Engineer: The target is an FHA domain-containing protein from Cyanophyceae: MFDPKVLSEYALSHMDVSTESIQTSLNLFQTFKRLYEQNPALLNEILNLATVDKQMPVHPGNFSYVLGLVTDKQALLITNVSEDRSQIFLQPHLNNQIWTFGRDPNQSSLPIRDRRLSRCHAAIRYDSTCGFVLYDLDSTNGTYVNGVRIRQNYILKDGDLIRLGSMNFGFFTGAEFRRVGEPSPDVLRLISEAAVPPTAPMEDESLETPTHVQEPLPPNLEQTLHFMNGPEFPQD

The starting design is a 79-residue minibinder: MSFREELMEIAEAAIEEPDDDDDEEEMDRRAFALFLMVYQHGRSRADDDDDDEAFVIIEALRVLLEFLEAWERRRRRRR

A model of the two together, with the target as the first chain:
Amino acid sequence: MFDPKVLSEYALSHMDVSTESIQTSLNLFQTFKRLYEQNPALLNEILNLATVDKQMPVHPGNFSYVLGLVTDKQALLITNVSEDRSQIFLQPHLNNQIWTFGRDPNQSSLPIRDRRLSRCHAAIRYDSTCGFVLYDLDSTNGTYVNGVRIRQNYILKDGDLIRLGSMNFGFFTGAEFRRVGEPSPDVLRLISEAAVPPTAPMEDESLETPTHVQEPLPPNLEQTLHFMNGPEFPQD
Amino acid sequence: MSFREELMEIAEAAIEEPDDDDDEEEMDRRAFALFLMVYQHGRSRADDDDDDEAFVIIEALRVLLEFLEAWERRRRRRR
Repeated sequence: MFDPKVLSEYALSHMDVSTESIQTSLNLFQTFKRLYEQNPALLNEILNLATVDKQMPVHPGNFSYVLGLVTDKQALLITNVSEDRSQIFLQPHLNNQIWTFGRDPNQSSLPIRDRRLSRCHAAIRYDSTCGFVLYDLDSTNGTYVNGVRIRQNYILKDGDLIRLGSMNFGFFTGAEFRRVGEPSPDVLRLISEAAVPPTAPMEDESLETPTHVQEPLPPNLEQTLHFMNGPEFPQD
Repeated sequence: MSFREELMEIAEAAIEEPDDDDDEEEMDRRAFALFLMVYQHGRSRADDDDDDEAFVIIEALRVLLEFLEAWERRRRRRR
């Protein structure tokens, strides 16, 4: 319905703002407009303004969601996948921009009491070139996207339906990604660390600035090679 | 004054009366400009903590939704 380029040019012409701040605001605005136009019940649930009583969702069984937002500083996840259906902001696990899902509250950004989930079941990672990437952490019951079991990783698209154990939720994002690239070697280490109980190493955020780093492959070589093949091709 | 009320004052000061030629493109331009102003203001008032960023985003989106609803009501009354 709207032209992002027209909005950007309007803001540059009439406001004292940087191109970067316009792009961040545009990404967020696109997410909002998509929800407002195509899924207003989800928008009302996310905003949880006194509108829950005024604009009850079409499916009162409460659809579950994870919303991926992208700012100029980082990605954020907002979800209502909690026992009381409250909206929560997911804190990254281990490293900036990785969120883990599982039964173990000490190892999970979103701990879920579901006997069908592994202790460390799945993770979502944000990559500025690939977008949001879902990983199965060698779970017992598997991780499914749109009814299909993923092998190791999957680049998430807006509206994808994810199943972990008995839990289903929709993934939504308004951010668009123009590149498809291989994850950096550091991603392989981060994924391996997400499968191991952390001790809260907070000093490694500087490792997010990739340089031409060549590292030996981690012990999960087969998963690593599978992972690298996945991001090279656009998902649909 | 609460953080949301502060953002709403900014939004109300920026709102102009609807034009007779108002359409969805004009609403989109004004809505984006409003969101940009409110979101940037909220960021300048908040810490760089992840919790603060998500809170600012949600509150700015709430202000935007109220603007869109008020815009539609004002358009109807003027017609």

Where does it sit?

Analyst: Its second and third helices cover a largely hydrophobic site, made of helical target residues such as L28, F29, F32, Y36 and L47 and strand residues such as L69, I78 and F89. The structures and binding effects here, however plausible, are computed rather than measured.

Engineer: The first trial is L68I, in binder helix 3, where the leucine rests on target F32 and Y36. Does it make the binder stick better?

Analyst: Yes, predicted binding improves greatly, and this becomes the running best. Isoleucine meets the same aromatic rings, so the contacts don't explain the gain, though its branching may fit them better.

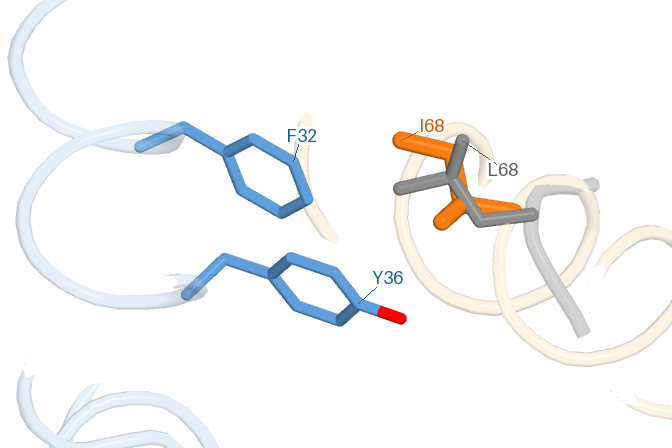
L68I beside target F32 and Y36, with the old side chain gray, the new one orange and target residues blue. In every panel, a dashed line is a polar contact in that particular model; the discussion ignores those that don't recur across predictions.

Engineer: In binder helix 2, L36 touches target M15 and V17. After L36S, does the binder attach better?

Analyst: No, about as before in the prediction. Serine only grazes target V17, I22 and S25. Binder F32 and A33 pick up target A11, which may offset the lost packing.

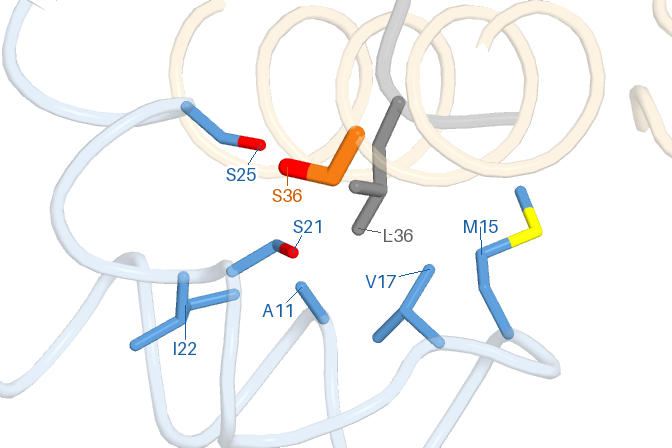
L36S with target M15, V17, I22 and S25.

Engineer: Suppose we swap in L61W, where the helix 3 leucine contacts target F32 and L47. Is that an upgrade?

Analyst: Yes, a predicted upgrade, and it is carried forward. Tryptophan keeps those partners, reaches target T31, L35, L67 and L69, and hydrogen-bonds to the backbone of target L28. It probably fills a hydrophobic pocket that leucine leaves partly empty.

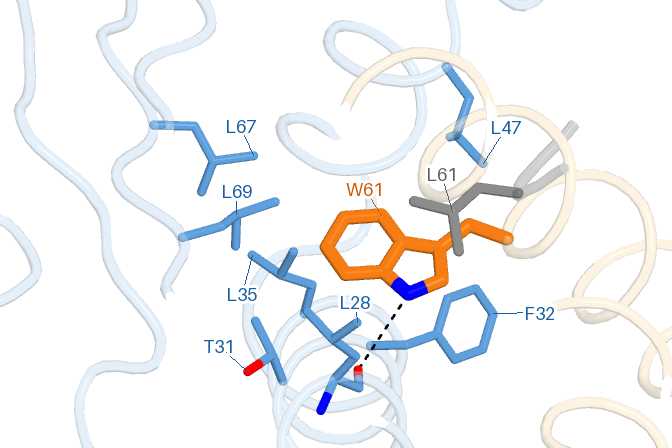
L61W among target L28, T31, F32, L35, L47, L67 and L69.

Engineer: One turn along, binder L65 lies against target F32, Y36 and L47. Will L65M engage the target more strongly?

Analyst: No, about as strongly in the model. Methionine adds target L43 and L49, but binder Q40 and R43 lose hydrogen bonds to target S21. Extra contacts need not bring a net gain.

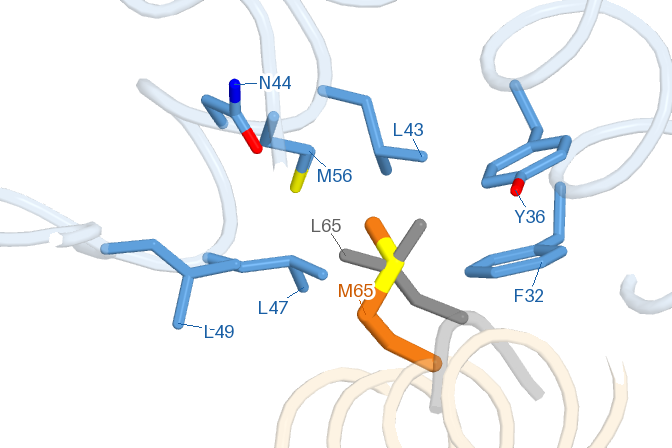
L65M with target F32, Y36, L43, L47 and L49.

Engineer: Binder E69, also in helix 3, just brushes target Y36. Does E69A outperform the running best?

Analyst: No, predicted performance is on par. Alanine makes no lasting contact, suggesting the glutamate contributes little.

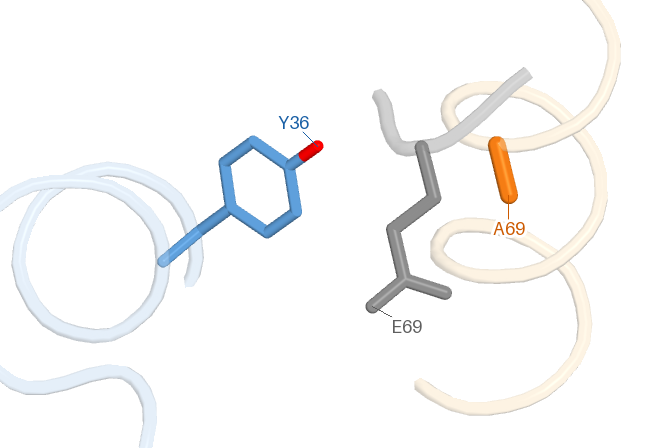
E69A near target Y36.

Engineer: Take F32T+R62W+E69W. Binder F32 sits on target S25, L26 and F29, R62 packs against target L47 and hydrogen-bonds to its backbone, and E69 skims target Y36. Harmful or helpful?

Analyst: Very harmful, the predictions say. No reliable pose emerges, so the new contacts are unknown. Losing the aromatic ring or the arginine's hydrogen bond could matter, but no mutation is isolated.

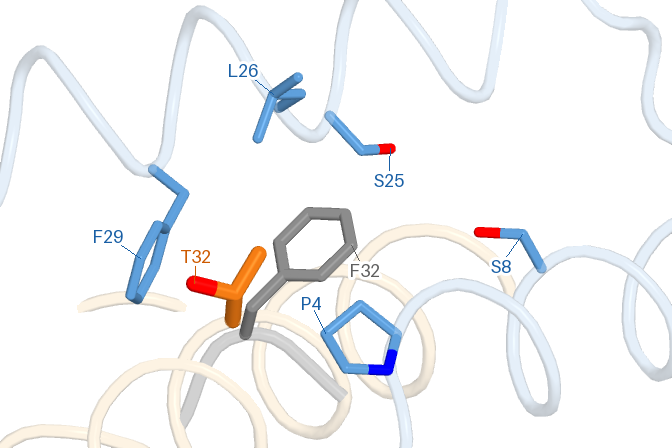
F32T near target S25, L26 and F29, with the variant laid onto the earlier design's pose.

Engineer: In helix 2, binder R29 touches target P4, R30 touches F2, and A33 touches L7. Does R29M+R30K+A33L improve binding?

Analyst: Yes, predicted binding improves, and all three mutations join the running best. M29 covers target F2 and P4, L33 stays on target L7, and K30 has no steady partner. More hydrophobic side chains may suit this nonpolar stretch, though the credit belongs to the set.

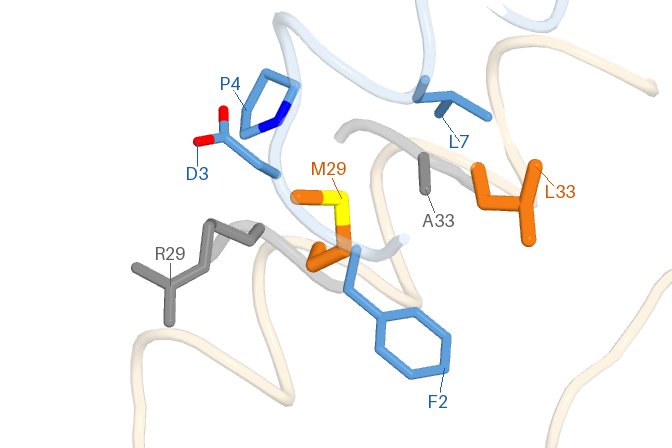
A33L and R29M with target F2, P4 and L7.

Engineer: Binder L33 touches target L7. In helix 3, E53 hydrogen-bonds to target T71 and Q74, and I57 lies on target L28 and L69. After L33V+E53D+I57E, does it attach better?

Analyst: No, it is predicted to attach far less well, and the pose shifts. V33 meets target Y10, D53 loses its partners, and E57 keeps only target L28. A shortened hydrogen-bonding side chain and a charge among leucines are both plausible costs.

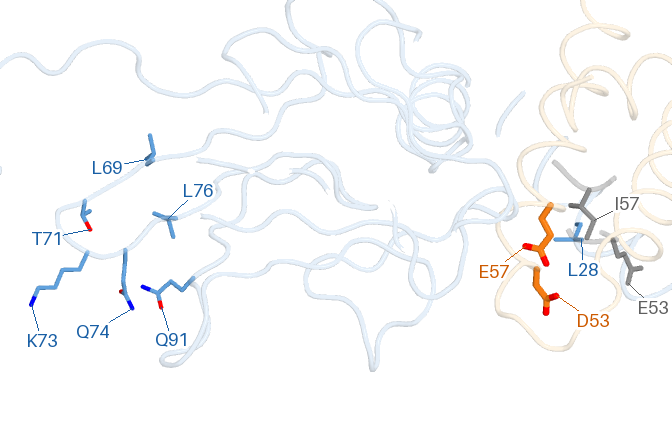
I57E and E53D with target L28, L69, T71 and Q74.

Engineer: Would E69R be an upgrade on the binder glutamate that grazes target Y36?

Analyst: No, more of a wash in the model. The pose moves, and arginine only brushes target N44 and L49. As with alanine, the position seems too peripheral to matter much.

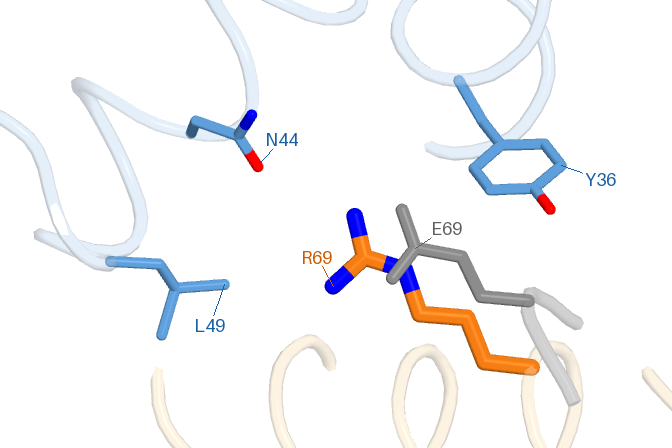
E69R near target Y36, N44 and L49.

Engineer: In the running best, binder L36 now contacts target L7. Will L36M engage more strongly?

Analyst: No, about as strongly, by prediction. Methionine reaches target M15, V17, I22 and S25, while binder L33 loses target L7. Since serine is neutral too, this position appears tolerant.

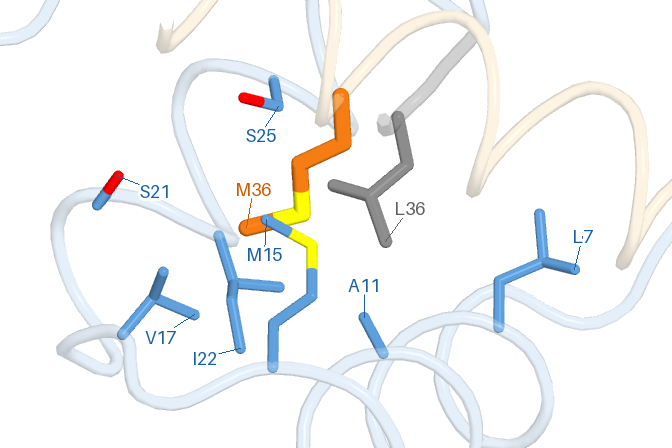
L36M with target L7, M15, V17, I22 and S25.

Engineer: Binder L65 currently touches target F32, Y36, L47 and L49. Does L65R beat the running best?

Analyst: No, the computed result is on par. Arginine keeps all but L49 and hydrogen-bonds to target N44. Its long carbon stem probably stands in for leucine, much as methionine does.

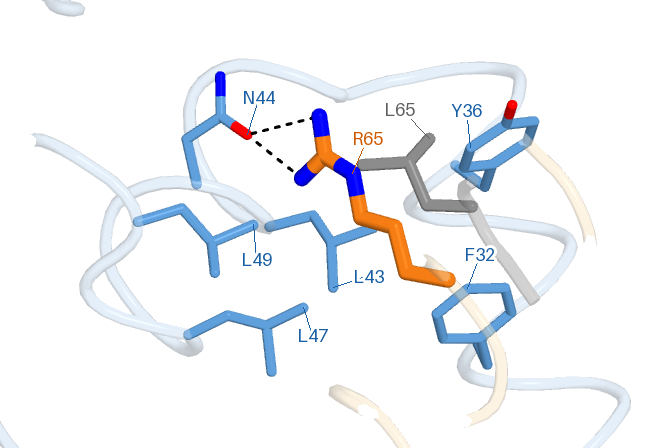
L65R with target F32, Y36, N44, L47 and L49.

Engineer: Binder M29 covers target F2 and P4. Is M29T harmful or helpful?

Analyst: Neither, in the prediction. Threonine makes only glancing contact with target F2 and L7, so the earlier joint gain apparently doesn't require methionine's packing.

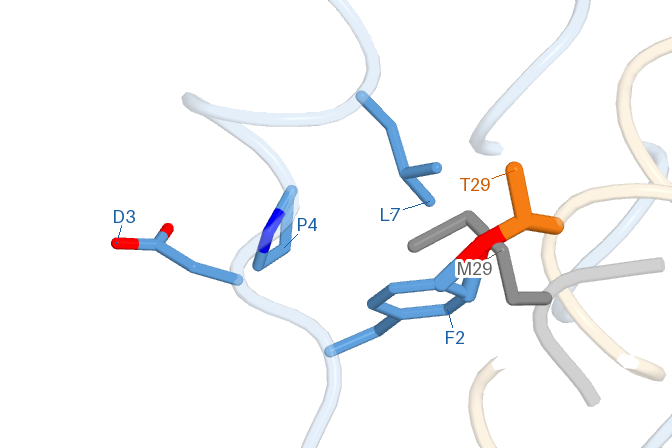
M29T with target F2, P4 and L7.

Engineer: Consider Q40L+W61M+R75Q. Binder Q40, in helix 2, touches target M15 and V17 and hydrogen-bonds to S21 and S25. W61 occupies the pocket by target L35 and L67, and R75 has no steady contact. Does the binder stick better?

Analyst: No, predicted binding is much worse, with a shifted pose. L40 touches target M15, V17 and S21 without hydrogen bonds, and Q75 stays free. M61 reaches only target L28, F32 and L47. Underfilling the pocket would fit tryptophan's earlier advantage, but this trial can't separate the mutations.

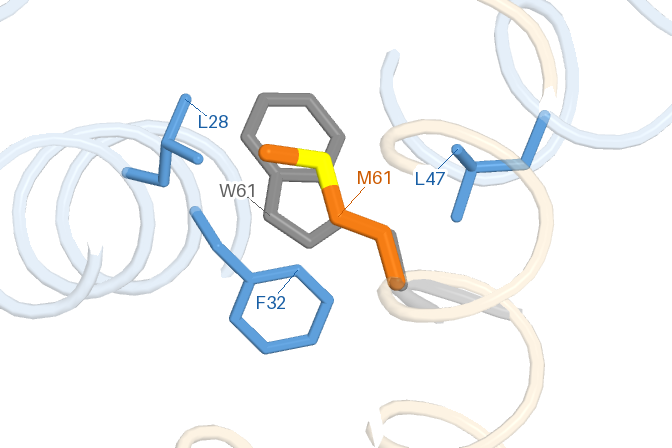
W61M with target L28, F32 and L47, the old binder laid onto the new pose.

Engineer: In helix 2, binder M29 meets target F2 and P4, F32 meets S25, L26 and F29, and Y39 meets T24, S25 and L28. After M29K+F32Q+Y39R, does it attach better?

Analyst: No, far less well in the prediction, with no trustworthy pose to inspect. Trading two aromatic rings for polar groups may be costly. Both variants lacking binder F32 lose a reliable pose, though each carries other mutations.

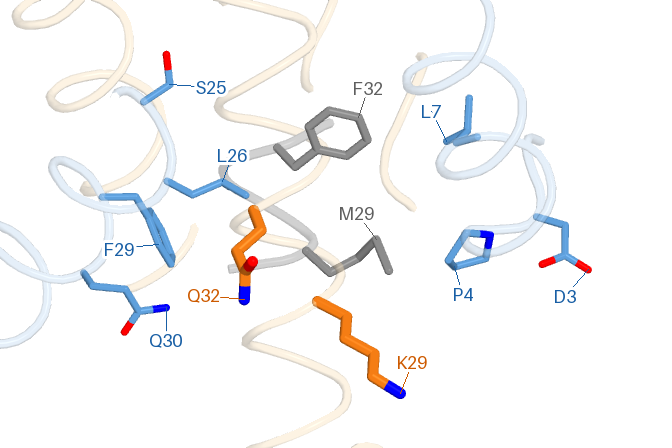
F32Q and M29K with target P4, L7, S25, L26 and F29.

Engineer: Between those rings, binder F35 lies against target S25, L28 and F29. Would F35H be an upgrade?

Analyst: No, a large predicted downgrade. The pose shifts, and histidine touches target F2 instead. This mutation stands alone, and a smaller, more polar ring probably suits the L28 and F29 surface poorly.

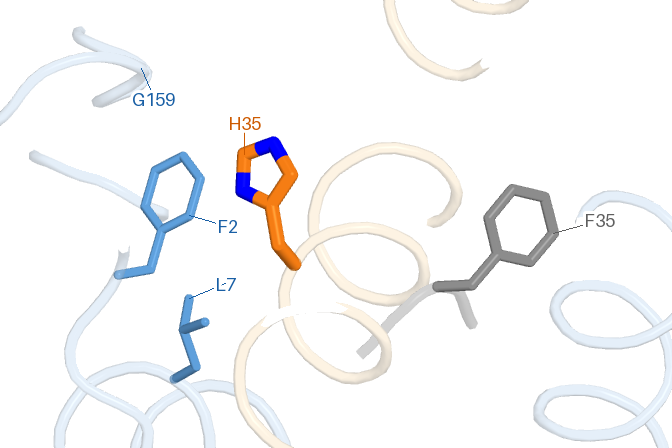
F35H with target F2 and L7, the old binder laid onto the new pose.

Engineer: Binder Y39 contacts target T24, S25 and L28, D47 in the same helix has no steady partner, and I57 contacts target L28 and L69. Will Y39R+D47Y+I57W engage more strongly?

Analyst: No, much less strongly in the model, and the pose moves. R39 touches target L28 and hydrogen-bonds to S25, Y47 stays unengaged, and W57 keeps L28 but loses L69. Tryptophan may be too bulky there, or the tyrosine ring at 39 may be missed.

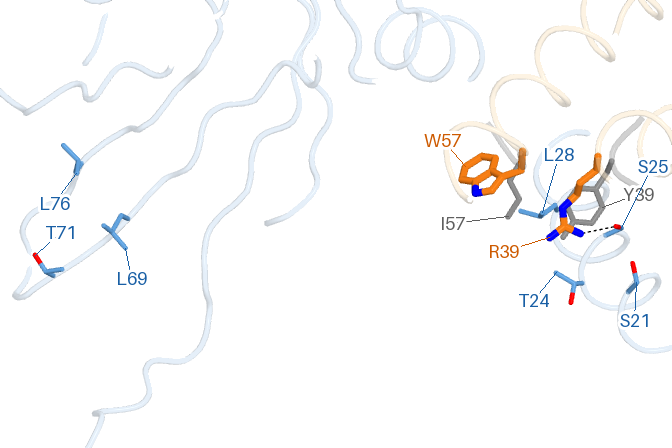
Y39R and I57W with target T24, S25, L28 and L69.

Engineer: Binder Q40 hydrogen-bonds to target S21 and S25 and touches M15 and V17. Does Q40R outperform the running best?

Analyst: No, it is predicted to be on par. Arginine retains only target V17, so those hydrogen bonds seem dispensable, or contacts gained elsewhere compensate.

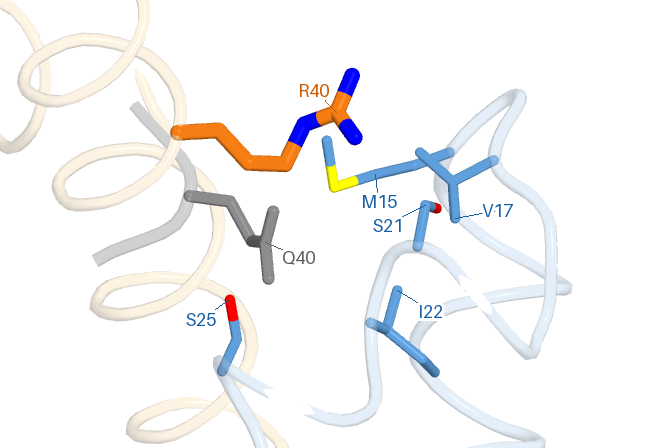
Q40R with target M15, V17, S21 and S25.

Engineer: Which design comes out best overall?

Analyst: The one carrying R29M+R30K+A33L+L61W+L68I, predicted to bind far better than the start, with a confidently modelled interface: MSFREELMEIAEAAIEEPDDDDDEEEMDMKAFLLFLMVYQHGRSRADDDDDDEAFVIIEAWRVLLEFIEAWERRRRRRR

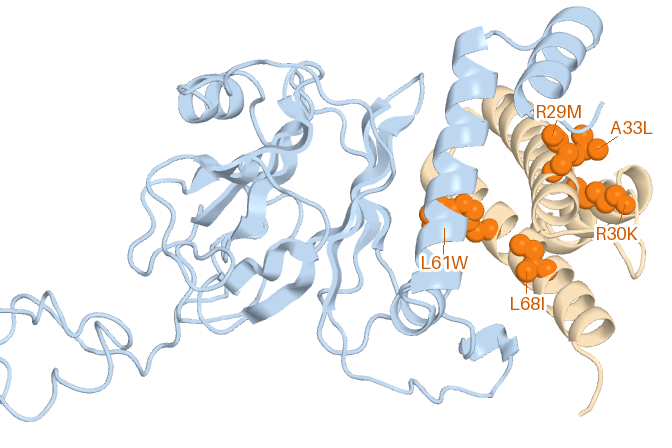
The whole final complex, target pale blue and binder pale orange, with side chains that differ from the start as orange spheres.

Engineer: So what does this target want from a binder?

Analyst: The predictions favor well-fitted hydrophobic packing. Single mutations support tryptophan at binder 61, filling the pocket and hydrogen-bonding to target L28's backbone, isoleucine at 68 against target F32 and Y36, and phenylalanine at 35 against target L28 and F29.

Combined mutations suggest, less firmly, keeping the binder's aromatic F32 and Y39, aliphatic I57, and hydrogen-bonding E53 and R62. They also favor M29, K30 and L33 as a set near the target's N-terminus.

Binder positions 29, 36, 40, 65 and 69 tolerate the single substitutions tried, without predicted gain. The predictions argue against a polar ring at 35 and, more tentatively, polar replacements at 32 and 39, charge or bulk at 57, and a smaller side chain at 61.